# Designing a minibinder for 1,4-dihydroxy-2-naphthoyl-CoA hydrolase

The target is 1,4-dihydroxy-2-naphthoyl-CoA hydrolase from Cyanophyceae.

Target sequence: MAYAYRRTIHLADTDAAGVVYFAQLLHICHEAYEICLIGNGMDWSGLLREGTVALPIVHSAIDFLRPITWGDRLDIQLYPELENSRQFKISYRIFKENQDSPPESPLATALTRHVAINPRTRQRCSLPPVVETWLRNAPKIEDSKI

Starting binder: GRDADDPTFPADVTVRYDDGRVVRRTAAAVVQRGPLGSLPVTARVPLPPRDTRIRVEVDPDLEALMAAAGVLYRS

Folding the sequences together gives this model.
């Protein structure tokens, strides 16, 4: 039910010890976000061509719980959440692809916070409607506590 | 893709260890041009020790980020 992205870890994603480093895992999360956003079936051509709104990351966090190494196949679940009309966050849960077992604890979790700015004026602005729609359609992280 | 000419700007990096230690550094972050106007932040962080849980947080200098974004998308 979550927005999801599968990604194989390549050697180029890792340091000399074969472990994924922070910057590359953040890039992989961003790749997941881009693919999920574009793949939702809405028309993104206006946003992609005009460049009148930028969506920079203004905060990111990763909890590294277990090593992610070359050759790992990841299932990345995205939980986008609208915070207000000008910003949103995405929570990521990063699992090793599990073909034969129930869901396990994630290898990592991540969070990114994005704000909308007009790059010409350098001021905060409203999120594009297509982005707001994508956020409103997204599932929420369910509280697994009873 | 990544562009070697993308501007950089300072970001605060905080590493929190599960034993309660906190390490703070300033690192260079990159504003990347993207079709969605996304500006991923890239910072160098020391390799985490194996079998050690850590949380890494990156908080860019917002004013510098917004200035760099204006340069990248100016038309």
């Amino acid at each position: 039910m979550a927005y999801a992205y599968r990604r194989t870890i390549h050697l180029a994603d890792t340091d000399a010890a074969g472990v994924v480093y922070f910057a590359q895992l953040l890039h992989i999360c961003h790749e997941a976000y881009e693919i999920c956003l574009i793949g939702n079936g809405m028309d993104w051509s206006g946003l992609l061509r005009e460049g009148t709104v930028a969506l920079p990351i203004v905060h990111s966090a990763i909890d590294f719980l277990r090593p992610i190494t070359w050759g790992d196949r990841l299932d990345i679940q995205l939980y986008p959440e609208l915070e207000n009309s000008r910003q949103f966050k995405i929570s990521y849960r990063i699992f090793k692809e599990n073909q034969d077992s129930p869901p396990e604890s994630p290898l990592a979790t991540a969070l990114t916070r994005h704000v909308a700015i007009n790059p010409r004026t350098r001021q905060r602005c409203s999120l594009p409607p297509v982005v707001e729609t994508w956020l409103r359609n997204a599932p929420k992280i369910e509280d697994s506590k009873i | 893709g990544r562009d070697a000419d993308d501007p950089t700007f300072p970001a605060d990096v905080t590493v929190r260890y599960d034993d309660g230690r906190v390490v703070r550094r300033t690192a260079a972050a990159v504003v990347q041009r993207g079709p969605l106007g996304s500006l991923p932040v890239t910072a160098r962080v020391p390799l985490p020790p194996r079998d050690t849980r850590i949380r890494v947080e990156v908080d860019p200098d917002l004013e510098a980020l917004m200035a760099a974004a204006g340069v990248l998308y100016r038309s």

All structures and effects on binding here are computed, and none has been tested by experiment.

## Design 1: R2F, L47Y, R53D

What do R2F, L47Y and R53D do in the binder's loops? They are predicted to be harmless but no help, so the starting binder remains the incumbent, the best design so far. Binder Y47 rests against target Y21, which leucine only grazes. Binder position 53 meets target L65 with either charge, and position 2 makes no lasting contact.

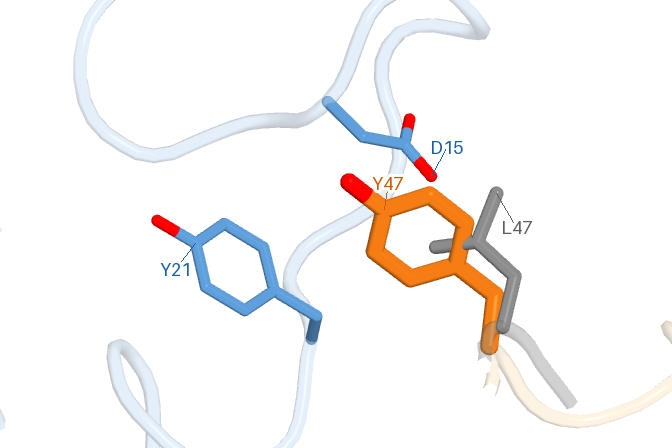
L47Y near target D15 and Y21, with the old side chain gray, the new one orange and target residues blue. In every panel, a dashed line is a polar contact in that particular model; the discussion ignores those that don't recur across predictions.

## Design 2: V45G, R55E, V56F

How does the binder take V45G in a loop with R55E and V56F in strand 5? Predicted affinity falls sharply, and the incumbent stays. The variant cannot be placed reliably, leaving only the old contacts as clues. R55E puts a negative charge where arginine forms a salt bridge with target D63. Both valines lie against target F22, where glycine may leave a gap and phenylalanine may crowd.

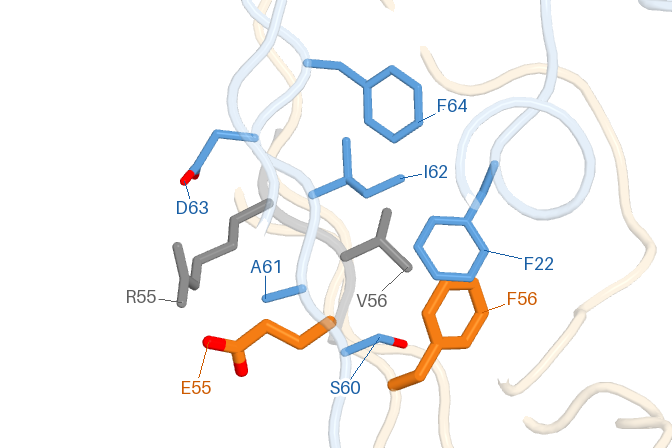
V56F and R55E, laid onto the incumbent's pose, near target F22, I62, D63 and F64.

## Design 3: V41W, A43F, L62I

What comes of V41W and A43F in strand 4 with L62I in the helix? Computed binding holds level, and none is kept. Binder W41 reaches target A54, F43 meets target L26 and I57, and I62 stays on target V58. The binder shifts, however, and its Y73 leaves target A54, possibly offsetting the added packing.

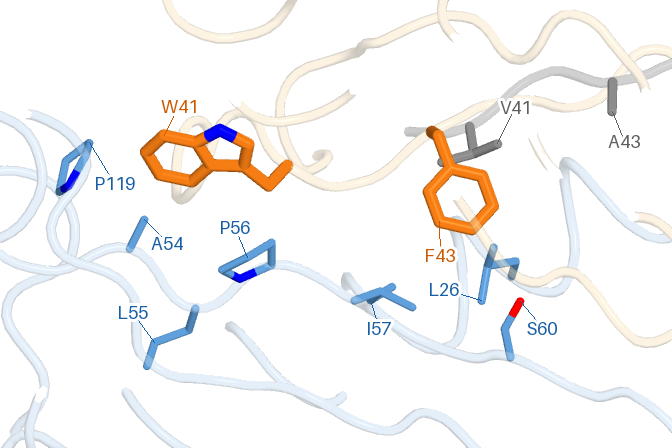
V41W and A43F near target L26, A54 and I57, with the old binder laid onto the new pose.

## Design 4: D6S, I54R, A69V, G70A

Do D6S, I54R, A69V and G70A change binding? They are predicted to be helpful, and this design becomes the incumbent. In the helix, V69 settles against target P56 and I117, and A70 against target R122, plausibly filling space the smaller residues leave open. In strand 5, R54 preserves the packing and backbone hydrogen bond with target F64. Loop position 6 has no stable partner.

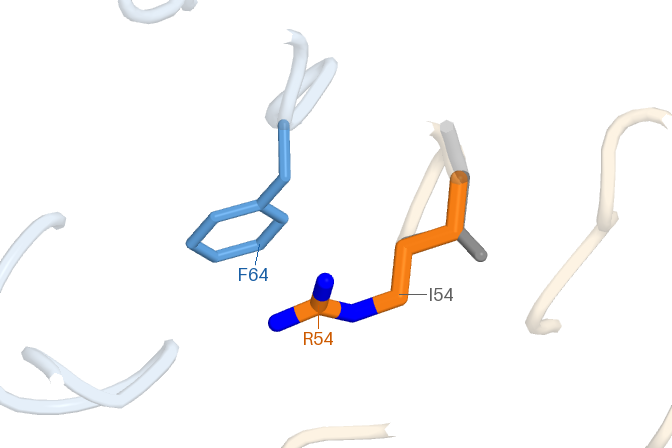
I54R beside target F64.

## Design 5: S38T, R53P, M66D, Y73F

What follows from S38T, R53P, M66D and Y73F? Predicted affinity hardly moves, so the incumbent stands. Binder T38 gains packing with target L55, while position 53 moves from target L65 to F64. In the helix, D66 trades packing against target I117 and R122 for a salt bridge with target R124, perhaps an even exchange. Binder F73 retains tyrosine's partners.

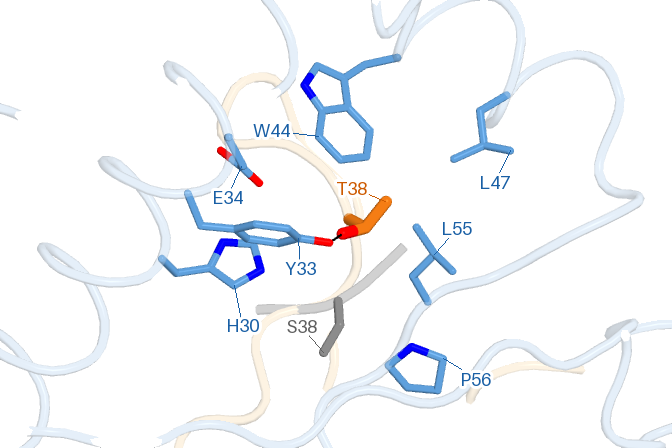
S38T near target H30, E34 and L55.

## Design 6: S38K, V41L, V56L

How do the longer strand residues of S38K, V41L and V56L fare? They are expected to hurt and are dropped. Binder positions 38 and 41 lose even their light contacts. Binder L56 keeps its backbone bond to target I62 and its packing with target F22, but loses target F64, suggesting that compact valine fits these rings better.

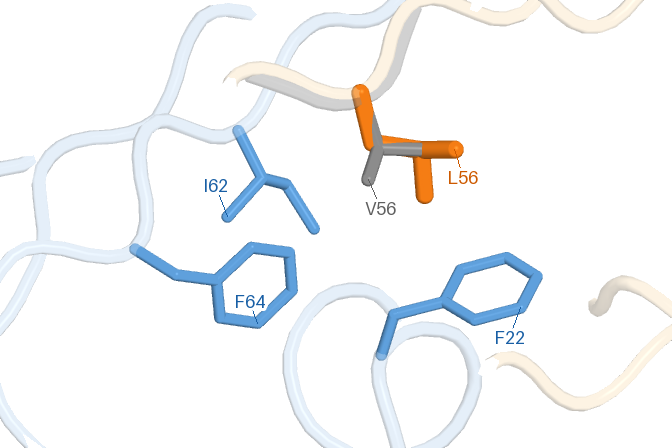
V56L with target F22, I62 and F64.

## Design 7: S38R, R50E, R54A, V69A

What happens with S38R, R50E, R54A and V69A? Computed binding goes down, and the incumbent is retained. Binder A54 still bonds to the backbone of target F64 but no longer packs there. Binder A69 gives up target P56 and I117, loop residue E50 leaves target V19, and binder R38 only skims the surface. Lost nonpolar contact is a likely cause, though no single substitution can be blamed.

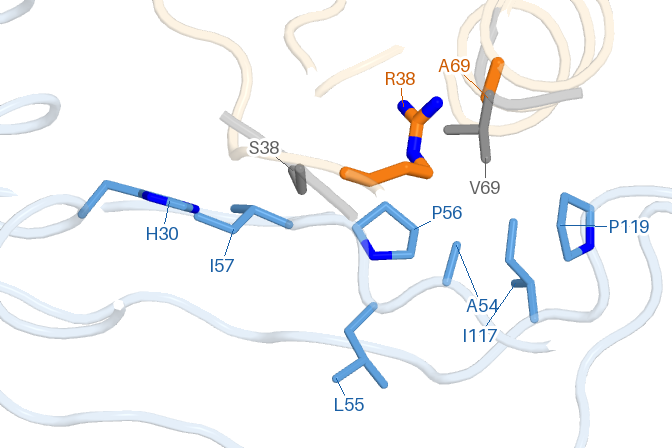
S38R and V69A near target H30, L55, P56 and I117.

## Design 8: L36Q, G37A, L65V, V69A

Where do L36Q, G37A, L65V and V69A lead? The set is predicted to be harmful and is discarded. Loop residue Q36 hydrogen-bonds to target E34 but gives up leucine's packing with target Y33 and L37. In the helix, V65 loses target V58, and A69 again withdraws from target P56 and I117. Gains such as binder A37 meeting target P56 apparently cannot compensate.

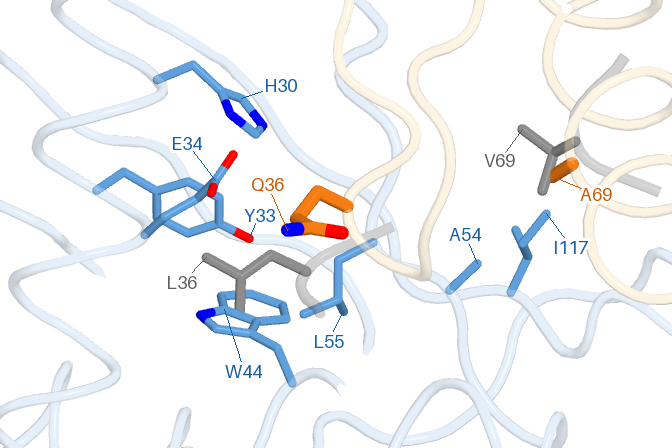
L36Q and V69A near target H30, Y33, E34 and I117.

## Design 9: S38T, P40L, A43V

How does strand 4 respond to S38T, P40L and A43V? Predicted affinity rises, making this the incumbent. Binder T38 hydrogen-bonds to target H30 and E34 and leans on target Y33. Binder L40 spans target L26, H27 and H30, where proline reaches only the last, while binder V43 stays marginal. Elsewhere, binder D3 gains a salt bridge with target R49. Since S38T also appears in the neutral design 5, any benefit from it may depend on its neighbors.

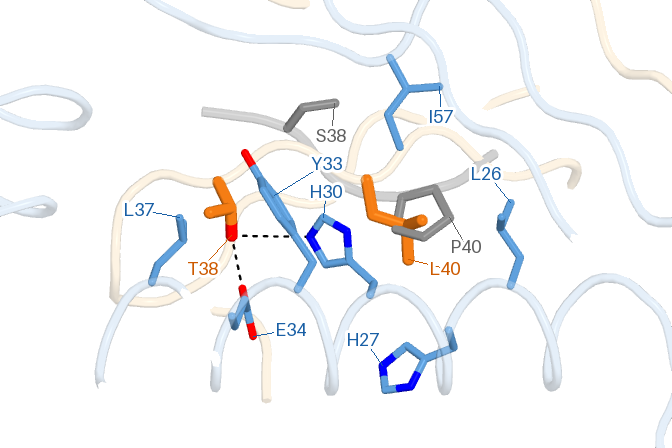
S38T and P40L near target L26, H27, H30 and E34, with the old binder laid onto the new pose.

## Design 10: R53I, M66A, Y73F

Do R53I, M66A and Y73F make a difference? They are predicted to be tolerated without gain and are not kept. Binder F73 lacks the hydroxyl that bonds to the backbone of target L48, but its ring still covers target A54 and P119. Binder A66 eases off target I117, and I53 moves to target F64. Neither the hydroxyl nor the methionine seems essential.

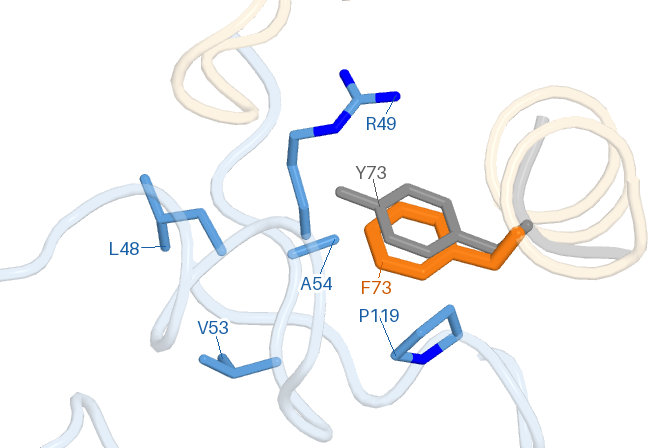
Y73F near target L48, A54 and P119.

## Design 11: L40Q, R54L, E57L, Y73Q

What is the effect of L40Q, R54L, E57L and Y73Q? Computed binding goes down steeply, leaving the incumbent in place. Binder Q40 loses target L26 and H27, while Q73 loses target A54 and the bond to target L48. Contacts with target R49 also vanish. Binder positions 54 and 57 keep their partners, so suspicion falls on the polar glutamines replacing hydrophobic side chains.

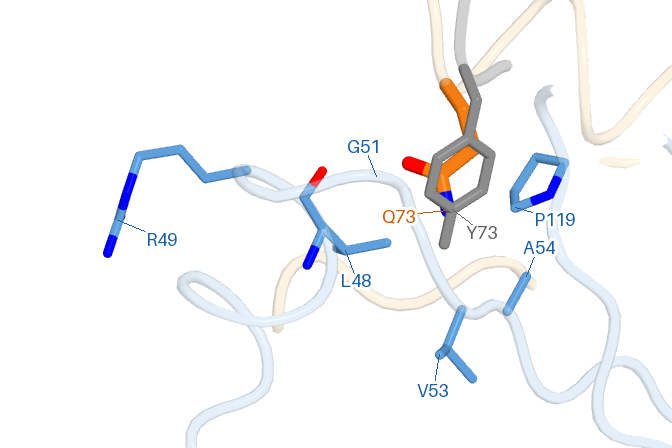
Y73Q near target L48, A54 and P119.

## Design 12: L40F, E57D, L62V, A67D

What about L40F and E57D in the strands with L62V and A67D in the helix? They are predicted to be very damaging and are set aside. Binder F40 loses target L26, perhaps because a rigid ring fits less well than leucine, and the contacts with target R49 disappear. Yet binder D57 keeps target H59, V62 engages target V58, and D67 forms a salt bridge with target R122. The contacts do not explain so large a drop.

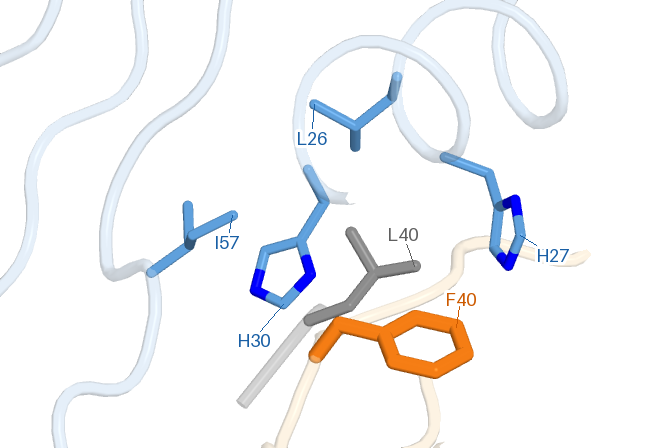
L40F near target L26, H27, H30 and I57.

## Design 13: F9I, L39V, P46A

How do the smaller side chains of F9I, L39V and P46A perform? Predicted affinity falls, so the incumbent continues. In strand 4, V39 lets go of target L55 and P56 and merely brushes target H30, and target R49 is released too. Binder positions 9 and 46 have no lasting contacts before or after. Losing target P56 may matter, as may effects on the binder's own fold.

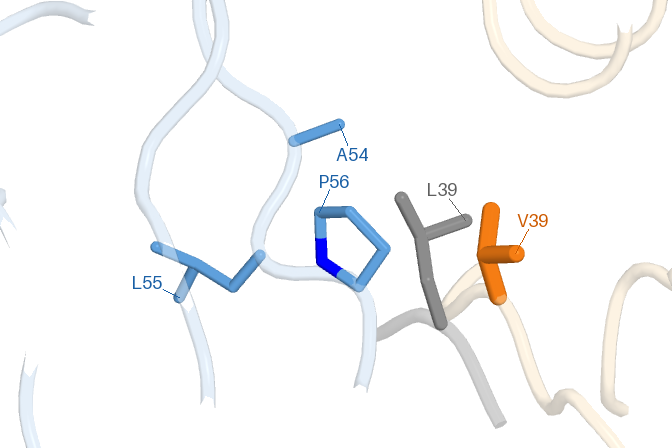
L39V near target A54, L55 and P56.

## Design 14: R33F, R50Y, E57K, A70L

What do R33F, R50Y, E57K and A70L bring? They are expected to hurt badly, and none carries forward. No dependable bound structure emerges, so the cause is uncertain. In the incumbent, E57 lies against target H59 and A70 against target R122, where reversed charge or extra bulk might interfere. Removing the like-charge pairing of binder R33 with target R49 does not rescue the set.

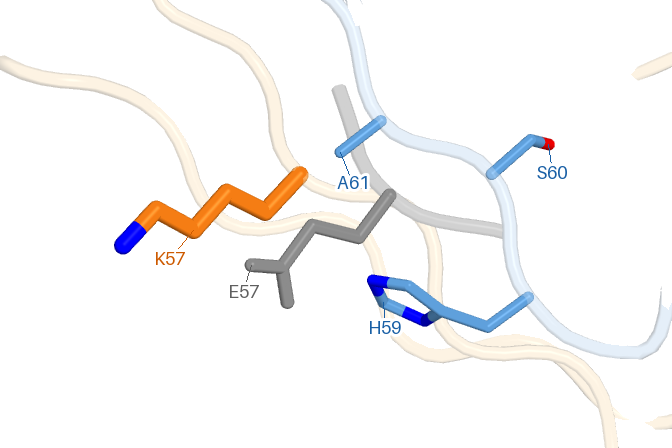
E57K, laid onto the incumbent's pose, near target H59, S60 and A61.

## Design 15: D3A, T38S, L40M, P49A

Does binding change with D3A, T38S, L40M and P49A? The combination is predicted to be harmful, and the incumbent holds. Binder A3 cannot form the salt bridge with target R49. Binder S38 keeps hydrogen bonds to target H30 and E34 but trades target Y33 for W44, and binder M40 loses target L26. Loop position 49 is peripheral. The branched shapes of threonine and leucine may suit this target helix better.

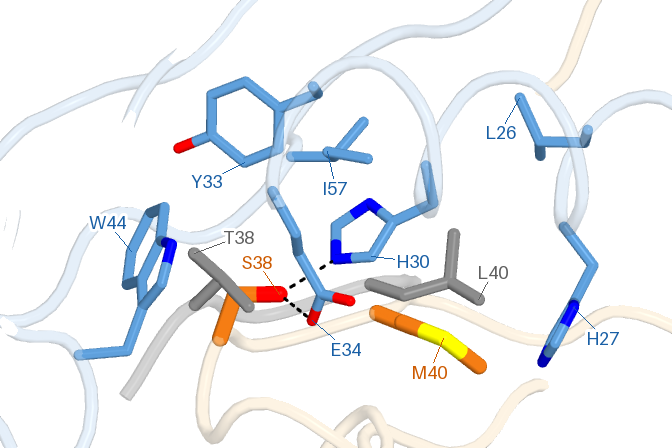
T38S and L40M near target L26, H30, Y33, E34 and W44.

## Design 16: F9L, L39A, R44D, R54H

How do F9L, L39A, R44D and R54H compare with the incumbent? Computed binding is essentially unchanged, and they are not adopted. Unlike valine, binder A39 stays on target P56 and adds a backbone hydrogen bond to target I57. Binder H54 maintains the hold on target F64, while binder positions 9 and 44 make little or no contact. The contacts with target R49 go here too, suggesting that they are dispensable.

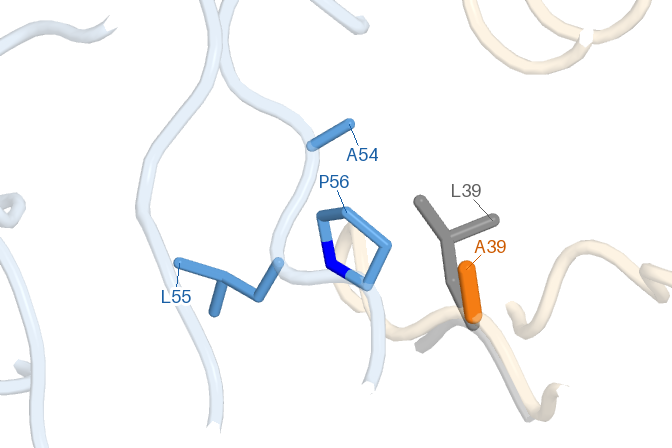
L39A near target A54, L55 and P56.

## What this target wants from a binder

Design 9 is the best overall, with predicted affinity far above that of the starting binder. It carries D6S, I54R, A69V and G70A from design 4, plus S38T, P40L and A43V.

Final binder: GRDADSPTFPADVTVRYDDGRVVRRTAAAVVQRGPLGTLLVTVRVPLPPRDTRRRVEVDPDLEALMAAVAVLYRS

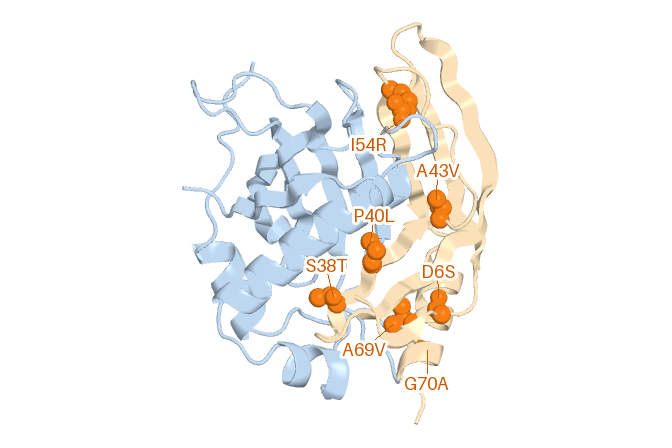
The final complex, with the target pale blue, the binder pale orange and side chains that differ from the start as orange spheres.

The predictions favor a binder whose strand 5 pairs through positions 54, 56 and 58 with the backbone of target F64, I62 and S60. On that strand they favor valine at 56 against target F22 and F64, arginine at 55 opposite target D63, and a side chain at 54 large enough to pack with target F64.

In strand 4, the preferred combination is T38, hydrogen-bonded to target H30 and E34, with L40 reaching target L26 and position 39 staying on target P56. In the helix, the predictions favor nonpolar L65 and V69 over target P56, V58 and I117, and an aromatic ring at 73 over target A54 and P119. Binder positions 53 and 66 appear permissive.

Designs with lower predicted affinity suggest avoiding extra bulk at 56, alanine at 69, long positive side chains at 38, glutamine at 36 or 73, and glutamine, phenylalanine or methionine at 40. An added salt bridge does not ensure a predicted gain. Because every design changes several residues at once, each of these preferences remains an inference.